# An antibody Fv against a Halopseudomonas DUF3509 protein

The target is a DUF3509 domain-containing protein from Halopseudomonas, possibly just one domain of it.

Target sequence: MIRLTAVSQQLLAHQLKSPGSFLTVLQRHTGERIRALLTTERQGDRISLTLRAHGTVNSTSLPAKQAETTLKRRAQRWIEDCANGRLECAA

Starting antibody Fv: VH: QVQLVQSGAEVKKPGSSVKVSCKASGGSFNIYAISWVRQAPGQGLEYLGEVILHTGETNYNKKFKGRVTITADKSTSTAYMELSSLRSEDTAVYYCARDKVTEYSVDFSIVYWGQGTMVTVSS VL: DVVMTQSPLSLPVTLGQPASISCRSSQSLKKSYGGTELNWFQQRPGQSPRRLIYKVSNRDSGVPDRFSGSGSGTDFTLKISRVEAEDVGVYYCMQDQYSPDTFGQGTKLEIK

A model of the two together, with the target as the first chain:
């Protein structure tokens, strides 16, 4: 299971409010490090997310109008799905 | 153009500390990490740790647990490596290095290296 | 820690001839996401290291195509198809897939 580090979870909250590109770190419990570049952009009523990692680029769009904690949780789930190679990342 | 410029050579006594700086230029500081690697005379390369400049998040080689502190000052785009309780075997060239990440292409392995900083520990 | 073991440690080569350097990791560098993080560096005398190869087989910009990397799992190879005088130096493999990053011992390439 690959998960965002605590610092990257805090960064995600910031990045959803202030769009841009930031280095994002995930980690497996075994110590395996996964570095990715997360780009967010506000597009009308939606926020686009692009996750660039070694050999992959994935994108999604989330409704901007929702509770801040809900938006962060949905974004975090999507990022972690991408890192874990789950089909939900492609959706 | 990416450049990493390090502070000058240091001569230290055993038991003291040294702090080496690494000023980064070129690119966006939101998107990269600065790593520290050392090389004893005639020896191979040894990783010390890294810092993500915009968050201050660090990762250390546990071999140096308690002796190495890596920090970042994003207002000056500078990373620092401090090694404490110095021993003669800490005599080495200390390098900073960073990855090749851009907004369009990601390459998270170190590729750009500073010029190195010689640290000599002697009585 | 992942131990990286290079062979040979010293490699005298006749100018114009091929050279091959082996690198073995103490555990598999396969992963389910993003490929294998195995790199090769060259350090010419008196210089900082220079990356040649990343992700096993990708040449960095400006690296001559006489350099190639291959391998998988625990076994990796750097090849130089025709050694030139400028290739003298020490070559290191490095993995940055598992924390901490670790280097091989180095292979010193010399012209004999």
């Amino acid at each position: 299971m690959i998960r965002l580090t605590a610092v990257s979870q805090q960064l995600l909250a910031h990045q959803l409010k202030s769009p841009g590109s930031f280095l994002t770190v995930l980690q497996r419990h075994t110590g395996e490090r996964i570095r990715a570049l997360l780009t967010t952009e506000r597009q009308g009523d939606r926020i686009s997310l692009t996750l660039r990692a070694h050999g992959t680029v994935n994108s999604t769009s989330l409704p901007a109008k929702q509770a801040e904690t809900t938006l962060k949780r949905r974004a975090q789930r999507w990022i972690e799905d991408c890192a874990n190679g789950r089909l939900e990342c492609a959706a | 153009q990416v450049q990493l410029v390090q502070s000058g050579a240091e001569v230290k006594k055993p038991g003291s500390s040294v702090k080496v700086s690494c000023k980064a230029s070129g690119g966006s500081f939101n998107i990269y990490a600065i790593s520290w690697v050392r090389q004893a005379p005639g020896q191979g390369l040894e990783y010390l740790g890294e810092v993500i400049l915009h968050t201050g998040e660090t990762n250390y080689n546990k071999k140096f647990k308690g002796r190495v502190t890596i920090t970042a000052d994003k207002s000056t785009s500078t990373a620092y490596m401090e090694l404490s309780s110095l021993r003669s075997e800490d005599t080495a060239v200390y390098y900073c290095a960073r990855d090749k990440v851009t907004e369009y292409s990601v390459d998270f392995s170190i590729v750009y290296w500073g010029q190195g900083t010689m640290v000599t520990v002697s009585s | 820690d992942v131990v990286m073991t290079q062979s040979p440690l010293s490699l005298p080569v006749t100018l114009g001839q091929p050279a091959s350097i082996s690198c073995r990791s103490s555990q598999s560098l396969k992963k389910s996401y993003g490929g294998t993080e195995l790199n090769w560096f060259q350090q010419r005398p008196g210089q900082s290291p220079r990356r040649l190869i990343y992700k096993v087989s990708n040449r960095d910009s400006g690296v001559p195509d006489r350099f190639s990397g291959s391998g998988s799992g625990t076994d990796f190879t750097l090849k130089i198809s025709r050694v030139e005088a400028e290739d003298v130096g020490v070559y290191y493999c490095m993995q940055d897939q598992y924390s901490p990053d670790t280097f091989g011992q180095g292979t010193k390439l010399e012209i004999k």

The site lies mostly on β-strands, with helices at its margins. It combines a hydrophobic surface around Leu23, Leu37 and Ala53 with a charged stretch containing Glu32, Arg33 and Arg35. Target residues carry no prefix, while H: and L: mark the antibody's heavy and light chains, each numbered sequentially.

All structures and rankings here are predictions, with no measured affinities behind them. Each mutant is compared with the parent, meaning the best design up to that point.

## The CDR3 loops along the strands

H:Phe108Trp ranks level with the parent, which is retained. This CDR-H3 phenylalanine lies against Leu23, Arg35, Ala36, Ala53 and His54. Tryptophan keeps those neighbors, reaches Leu37 and adds a hydrogen bond from its backbone to Arg35. There seems to be room for the larger ring, but no reward for it.

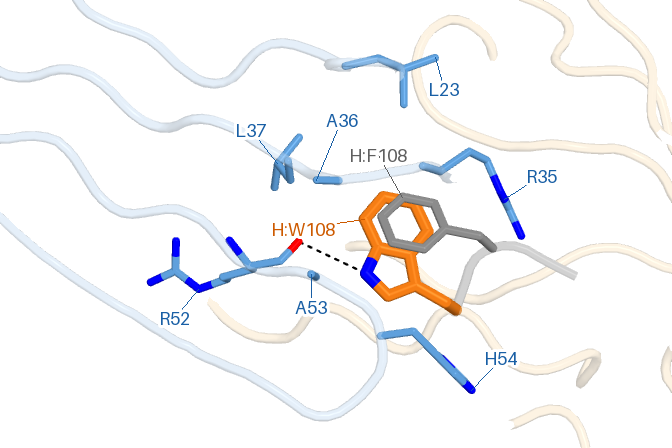
H:Phe108Trp, with the old side chain in gray, the new one in orange and target residues, including Leu23, Arg35 and Leu37, in blue. Dashes in these pictures mark polar contacts in a single prediction; only those that persist from model to model count as bonds in the text.

In CDR-L3, L:Tyr98Ile leaves the ranking essentially unchanged and is not kept. Tyrosine rests on Glu32, whereas isoleucine makes no lasting contact with the target. That packing therefore looks dispensable.

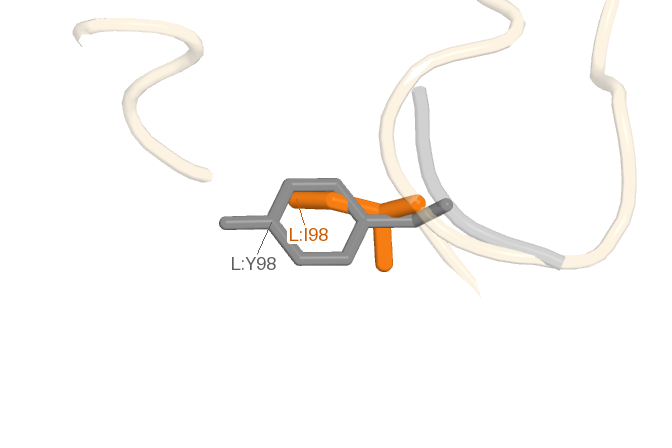
L:Tyr98Ile, with the parent superimposed on the mutant's pose.

H:Tyr104Val scores far above the parent and takes its place. Both side chains only graze Arg52 from CDR-H3, and the contact gained is elsewhere, between H:Thr55 and Leu11. A smaller, β-branched residue might let the loop settle differently, but the local contacts do not explain so large a gain.

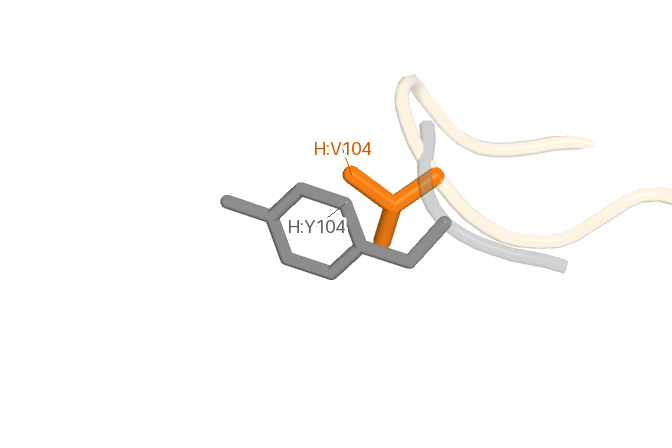
The H:Tyr104Val replacement in CDR-H3.

The calculation disfavors L:Asp96Phe. In the parent, this CDR-L3 aspartate forms a salt bridge with Arg35 and hydrogen-bonds to it through its backbone. Phenylalanine does neither. New contacts of H:Ile31 with Leu37 and L:Glu37 with His54 apparently cannot make up for depriving the arginine of its acidic partner.

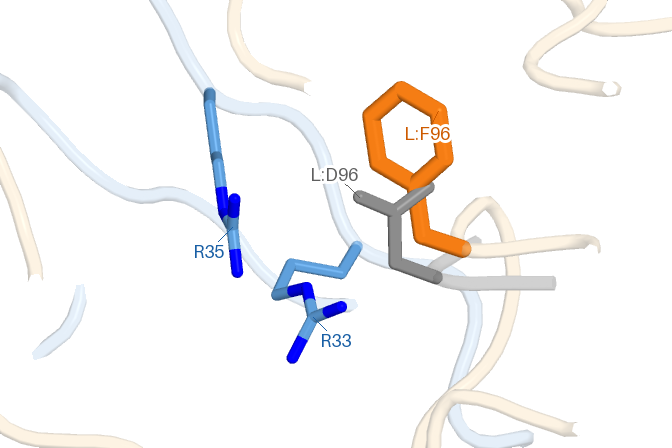
L:Asp96Phe beside target Arg33 and Arg35.

L:Ser99Gly ranks worse than the parent. The serine's main-chain hydrogen bond with the Gly31 backbone gives way to one from the glycine backbone to Glu32. H:Asn59 gains contact with Arg33, but H:Val106 leaves Ala53, L:Tyr98 leaves Gly31 and L:Tyr33 loses a hydrogen bond to Asn58. Glycine's flexibility may loosen the loop's alignment with the strand.

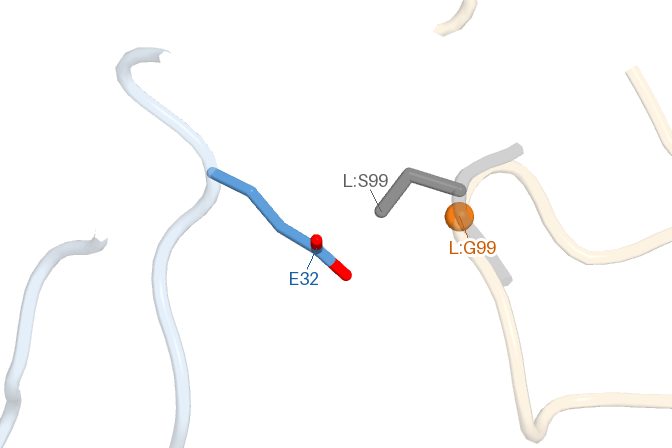
L:Ser99Gly near target Glu32, with the parent overlaid on the new pose.

## The CDR1 loops and neighboring CDR-L3

L:Lys31Arg ranks better and is carried forward. The CDR-L1 lysine has no stable partner on the target, while arginine forms a salt bridge with Glu32 and a hydrogen bond to the Arg33 backbone. Since the charge is unchanged, the benefit probably comes from the reach and multiple donors of the guanidinium group. Elsewhere H:Asn59 meets Arg33, while the L:Tyr33 bond to Asn58 and the L:Tyr98 contact with Gly31 disappear.

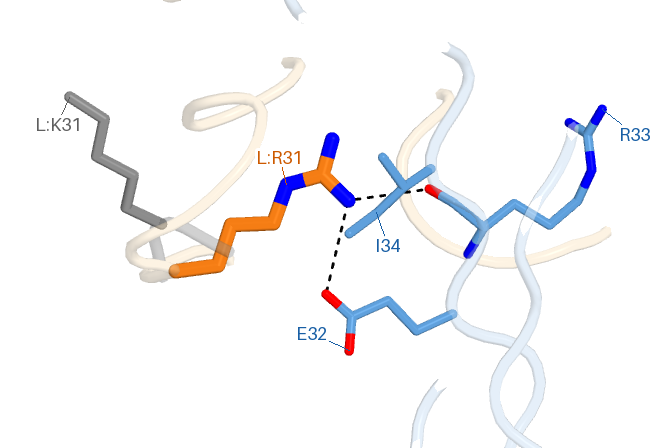
L:Lys31Arg with target Glu32, Arg33 and Ile34.

With H:Tyr32Leu, in CDR-H1, the mutant scores below the parent. Tyrosine only brushes Leu23, and leucine has no persistent contact, so little changes directly. However, H:Ile31 comes away from Ser21, and H:Glu57 loses both its hydrogen bond to Ser8 and its packing on Val25. The ring may be supporting the loops around it.

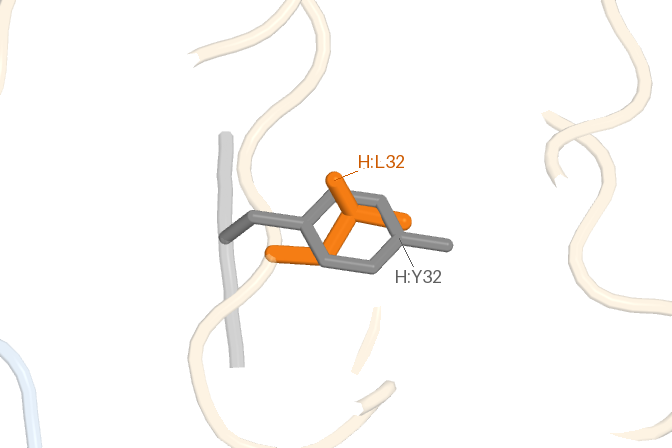
H:Tyr32Leu, with the parent superimposed on the mutant's pose.

The double mutant L:Tyr33Gln and L:Tyr98His ranks worse. L:Tyr33 sits among Ile34, Ala53, Cys82 and Ala83, whereas glutamine just skims Thr56 and Asn58, and the histidine loses the Glu32 contact. The whole pose shifts, breaking the H:Glu50 salt bridge with Arg33 and forming one between H:Asp99 and Arg35. The cost cannot be assigned to either replacement alone.

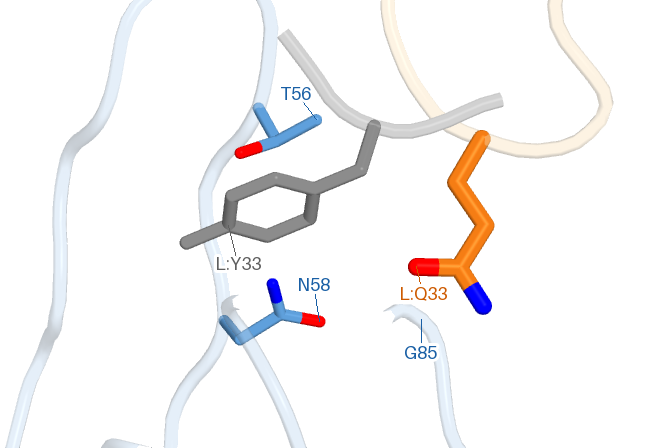
L:Tyr33Gln near target Thr56, Asn58 and Gly85, with the parent overlaid on the new pose.

L:Asp96Trp is disfavored by the calculation. Tryptophan does lie against Arg35, as aromatic rings often do with arginine, but the salt bridge and backbone hydrogen bond are gone. Taken with the phenylalanine mutant, this suggests that aromatic bulk is a poor substitute for a small acid here.

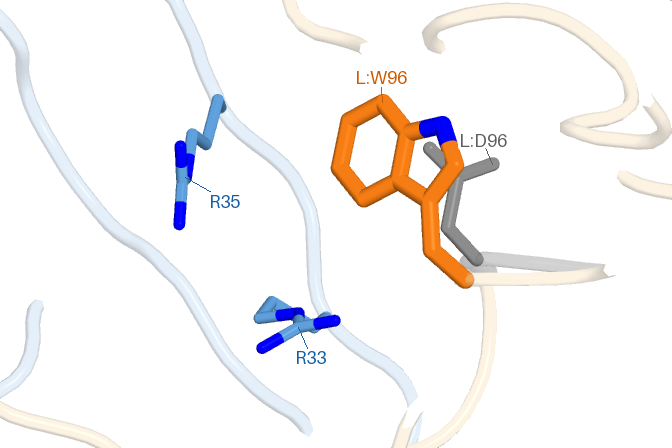
L:Asp96Trp beside target Arg33 and Arg35.

## The heavy chain around Ser21, Leu23 and Leu37

Together, H:His54Gln and H:Glu103Arg score above the parent, and both are kept. In CDR-H2, histidine packs against Phe22 and Leu23; glutamine retains Phe22 and hydrogen-bonds to the Ser21 backbone. In CDR-H3, glutamate's hydrogen bond to Ser21 is exchanged for glancing arginine contacts with Ser21, Leu37 and Arg52, and H:Val101 settles onto Leu37. The new backbone bond and hydrophobic packing are plausible contributors, but neither replacement is tested alone.

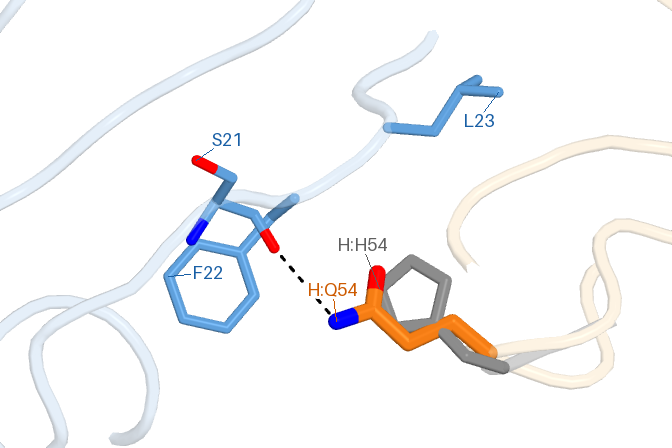
H:His54Gln with target Ser21, Phe22 and Leu23.

Restoring the starting residue with H:Val104Tyr makes no clear difference to the ranking, so valine stays. Once more, either side chain scarcely reaches Arg52. Valine's large earlier advantage thus seems to depend on the surrounding sequence, which now includes an arginine next door. The contacts do not reveal why.

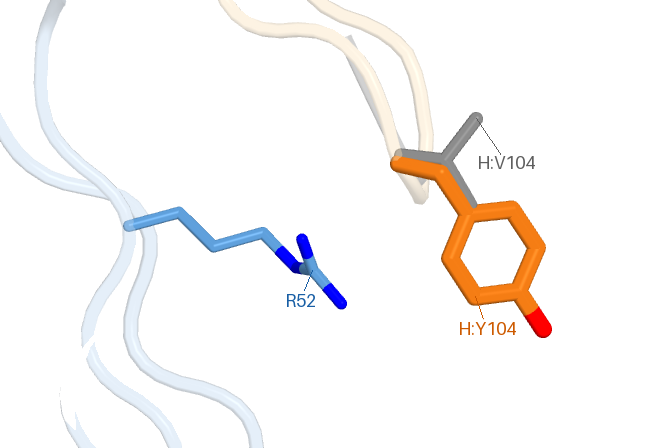
H:Val104Tyr near target Arg52.

H:Ala33Ile scores about the same as the parent and is not adopted. Alanine in CDR-H1 is at the limit of contact with Leu23, while isoleucine packs against both Leu23 and Arg35. L:Tyr98 also regains Gly31. In exchange, H:Asn59 leaves Arg33, H:Val101 leaves Leu37 and H:Phe108 loses its backbone bond to Arg35, so the gains and losses may cancel.

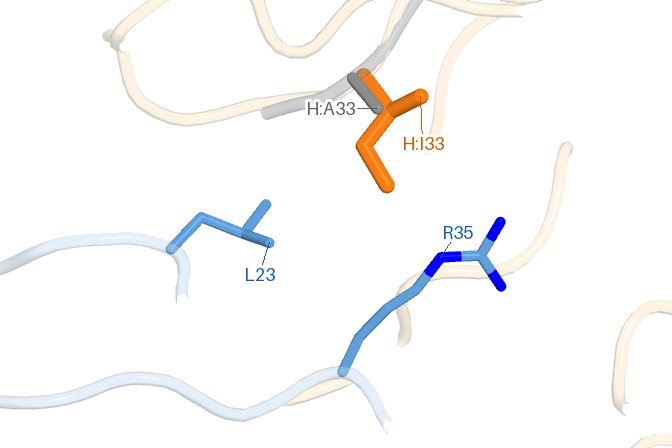
H:Ala33Ile with target Leu23 and Arg35.

## The loops around Glu32, Arg33 and Ile34

L:Tyr98Asp scores below the parent. Aspartate still touches Glu32 and adds Gly31, and L:Tyr33 picks up Leu51, but L:Ser99 loses Arg33 and H:Val101 loses Leu37. Because isoleucine is tolerated here in an earlier parent, the missing ring is an unlikely cause. Repulsion between the new carboxylate and Glu32 fits better.

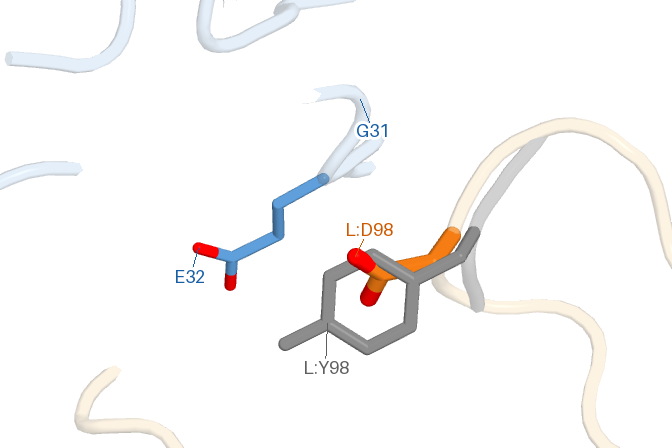
L:Tyr98Asp beside target Gly31 and Glu32.

Further along CDR-L3, L:Asp101Ile ranks worse. The aspartate pairs with Arg33 in the starting design but has no consistent target contact in this parent. Isoleucine only grazes Arg33, and H:Val101 slips off Leu37. Direct contacts explain little, although the acid may help through longer-range attraction or by shaping the loop.

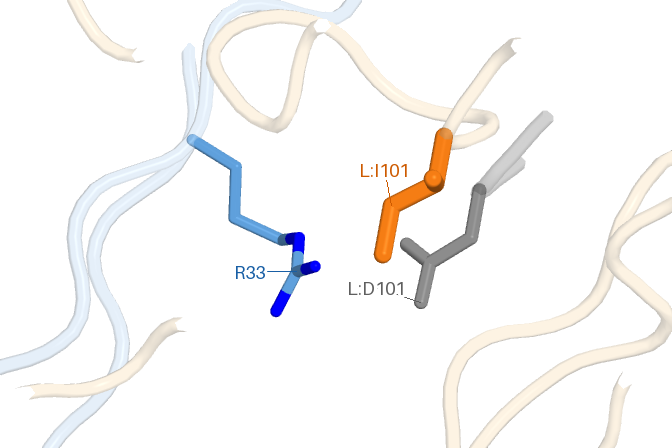
L:Asp101Ile near target Arg33.

Combining H:Thr55Ser with L:Tyr33Asn gives a mutant on a par with the parent, and neither replacement is retained. Serine nearly loses threonine's contact with Leu11, and asparagine gives up tyrosine's packing on Ile34, Ala53, Cys82 and Ala83. CDR-H3 also sheds contacts with Leu37 and Ala53, while L:Tyr98 gains Gly31. The contacts do not account for this tolerance, which cautions against blaming the earlier L:Tyr33Gln double mutant's result simply on losing this ring.

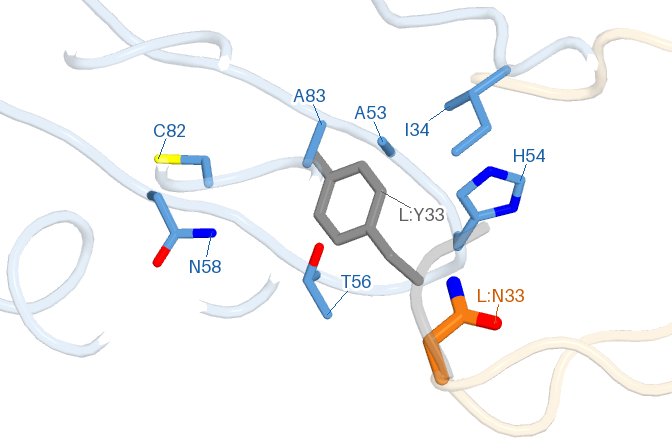
L:Tyr33Asn with target residues including Ile34, Ala53, Cys82 and Ala83.

H:Asn59Asp is neither favored nor disfavored, and the parent stands. The CDR-H2 asparagine already rests against Arg33, and aspartate adds a salt bridge. With H:Glu50 already paired to that arginine, another acid may gain only about as much as it costs to desolvate.

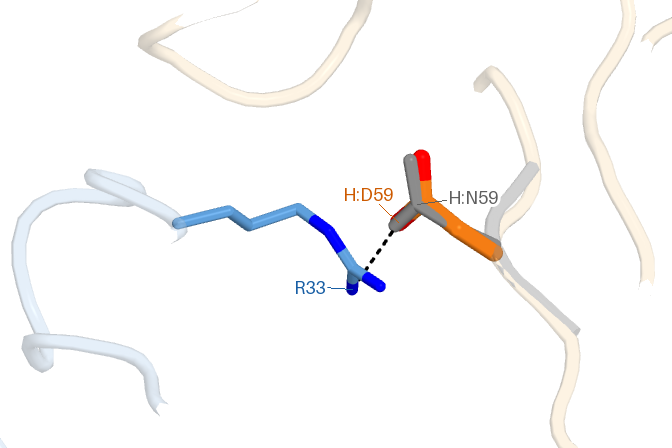
H:Asn59Asp beside target Arg33.

## CDR-H1 and the base of CDR-H3

H:Phe29Pro with H:Asp99Glu ranks far worse than the parent. Phenylalanine covers Ser21 and Leu37, and proline holds neither, while both acids at H:99 merely brush Leu23. H:Ile31 and H:Gln54 also lose their contacts with Ser21, and H:Glu57 its bond to Ser8, though H:Thr55 gains Val7. Proline may both remove an anchor and distort CDR-H1, but a contribution from the longer acid cannot be excluded.

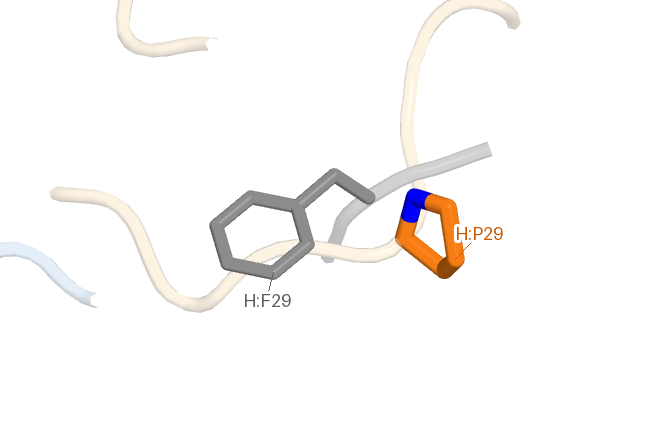
H:Phe29Pro, with the parent superimposed on the mutant's pose.

## The interface as a whole

The best design of the series carries H:His54Gln, H:Glu103Arg, H:Tyr104Val and L:Lys31Arg. It ranks far better than the start, and its interface is predicted with confidence.

Final sequence: VH: QVQLVQSGAEVKKPGSSVKVSCKASGGSFNIYAISWVRQAPGQGLEYLGEVILQTGETNYNKKFKGRVTITADKSTSTAYMELSSLRSEDTAVYYCARDKVTRVSVDFSIVYWGQGTMVTVSS VL: DVVMTQSPLSLPVTLGQPASISCRSSQSLKRSYGGTELNWFQQRPGQSPRRLIYKVSNRDSGVPDRFSGSGSGTDFTLKISRVEAEDVGVYYCMQDQYSPDTFGQGTKLEIK

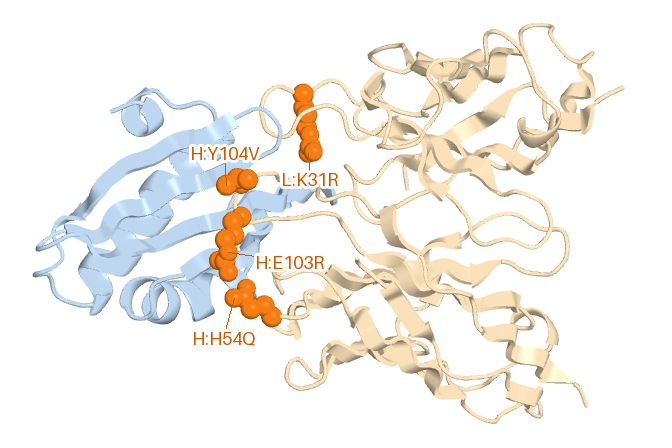
The final complex, with the target in pale blue, the Fv in pale orange and side chains that differ from the start as orange spheres.

Along the charged strand, the predictions favor complementary side chains, most clearly arginine at L:31 for Glu32 and aspartate at L:96 for Arg35. H:Glu50 pairs with Arg33, while L:Gln97 and L:Ser99 bond to the target main chain. Over the hydrophobic surface, the favored design places aromatic rings at H:29 and H:108, supported by aliphatic side chains at H:31, H:52, H:101 and H:106, with H:Gln54 and H:Glu57 supplying hydrogen bonds at the edge. Many of these roles rest on modelled contacts rather than isolated replacements. Glutamine at H:54 is assessed only alongside arginine at H:103, and valine's advantage at H:104 depends on context.

The calculation disfavors aromatics at L:96, an acid at L:98, glycine at L:99, and especially proline at H:29 combined with glutamate at H:99. It also favors keeping H:Tyr32 and L:Asp101 over the aliphatic alternatives tried, even though they hardly touch the target. Extra bulk at H:33 or H:108, or another acid facing Arg33, adds contacts without improving predicted binding.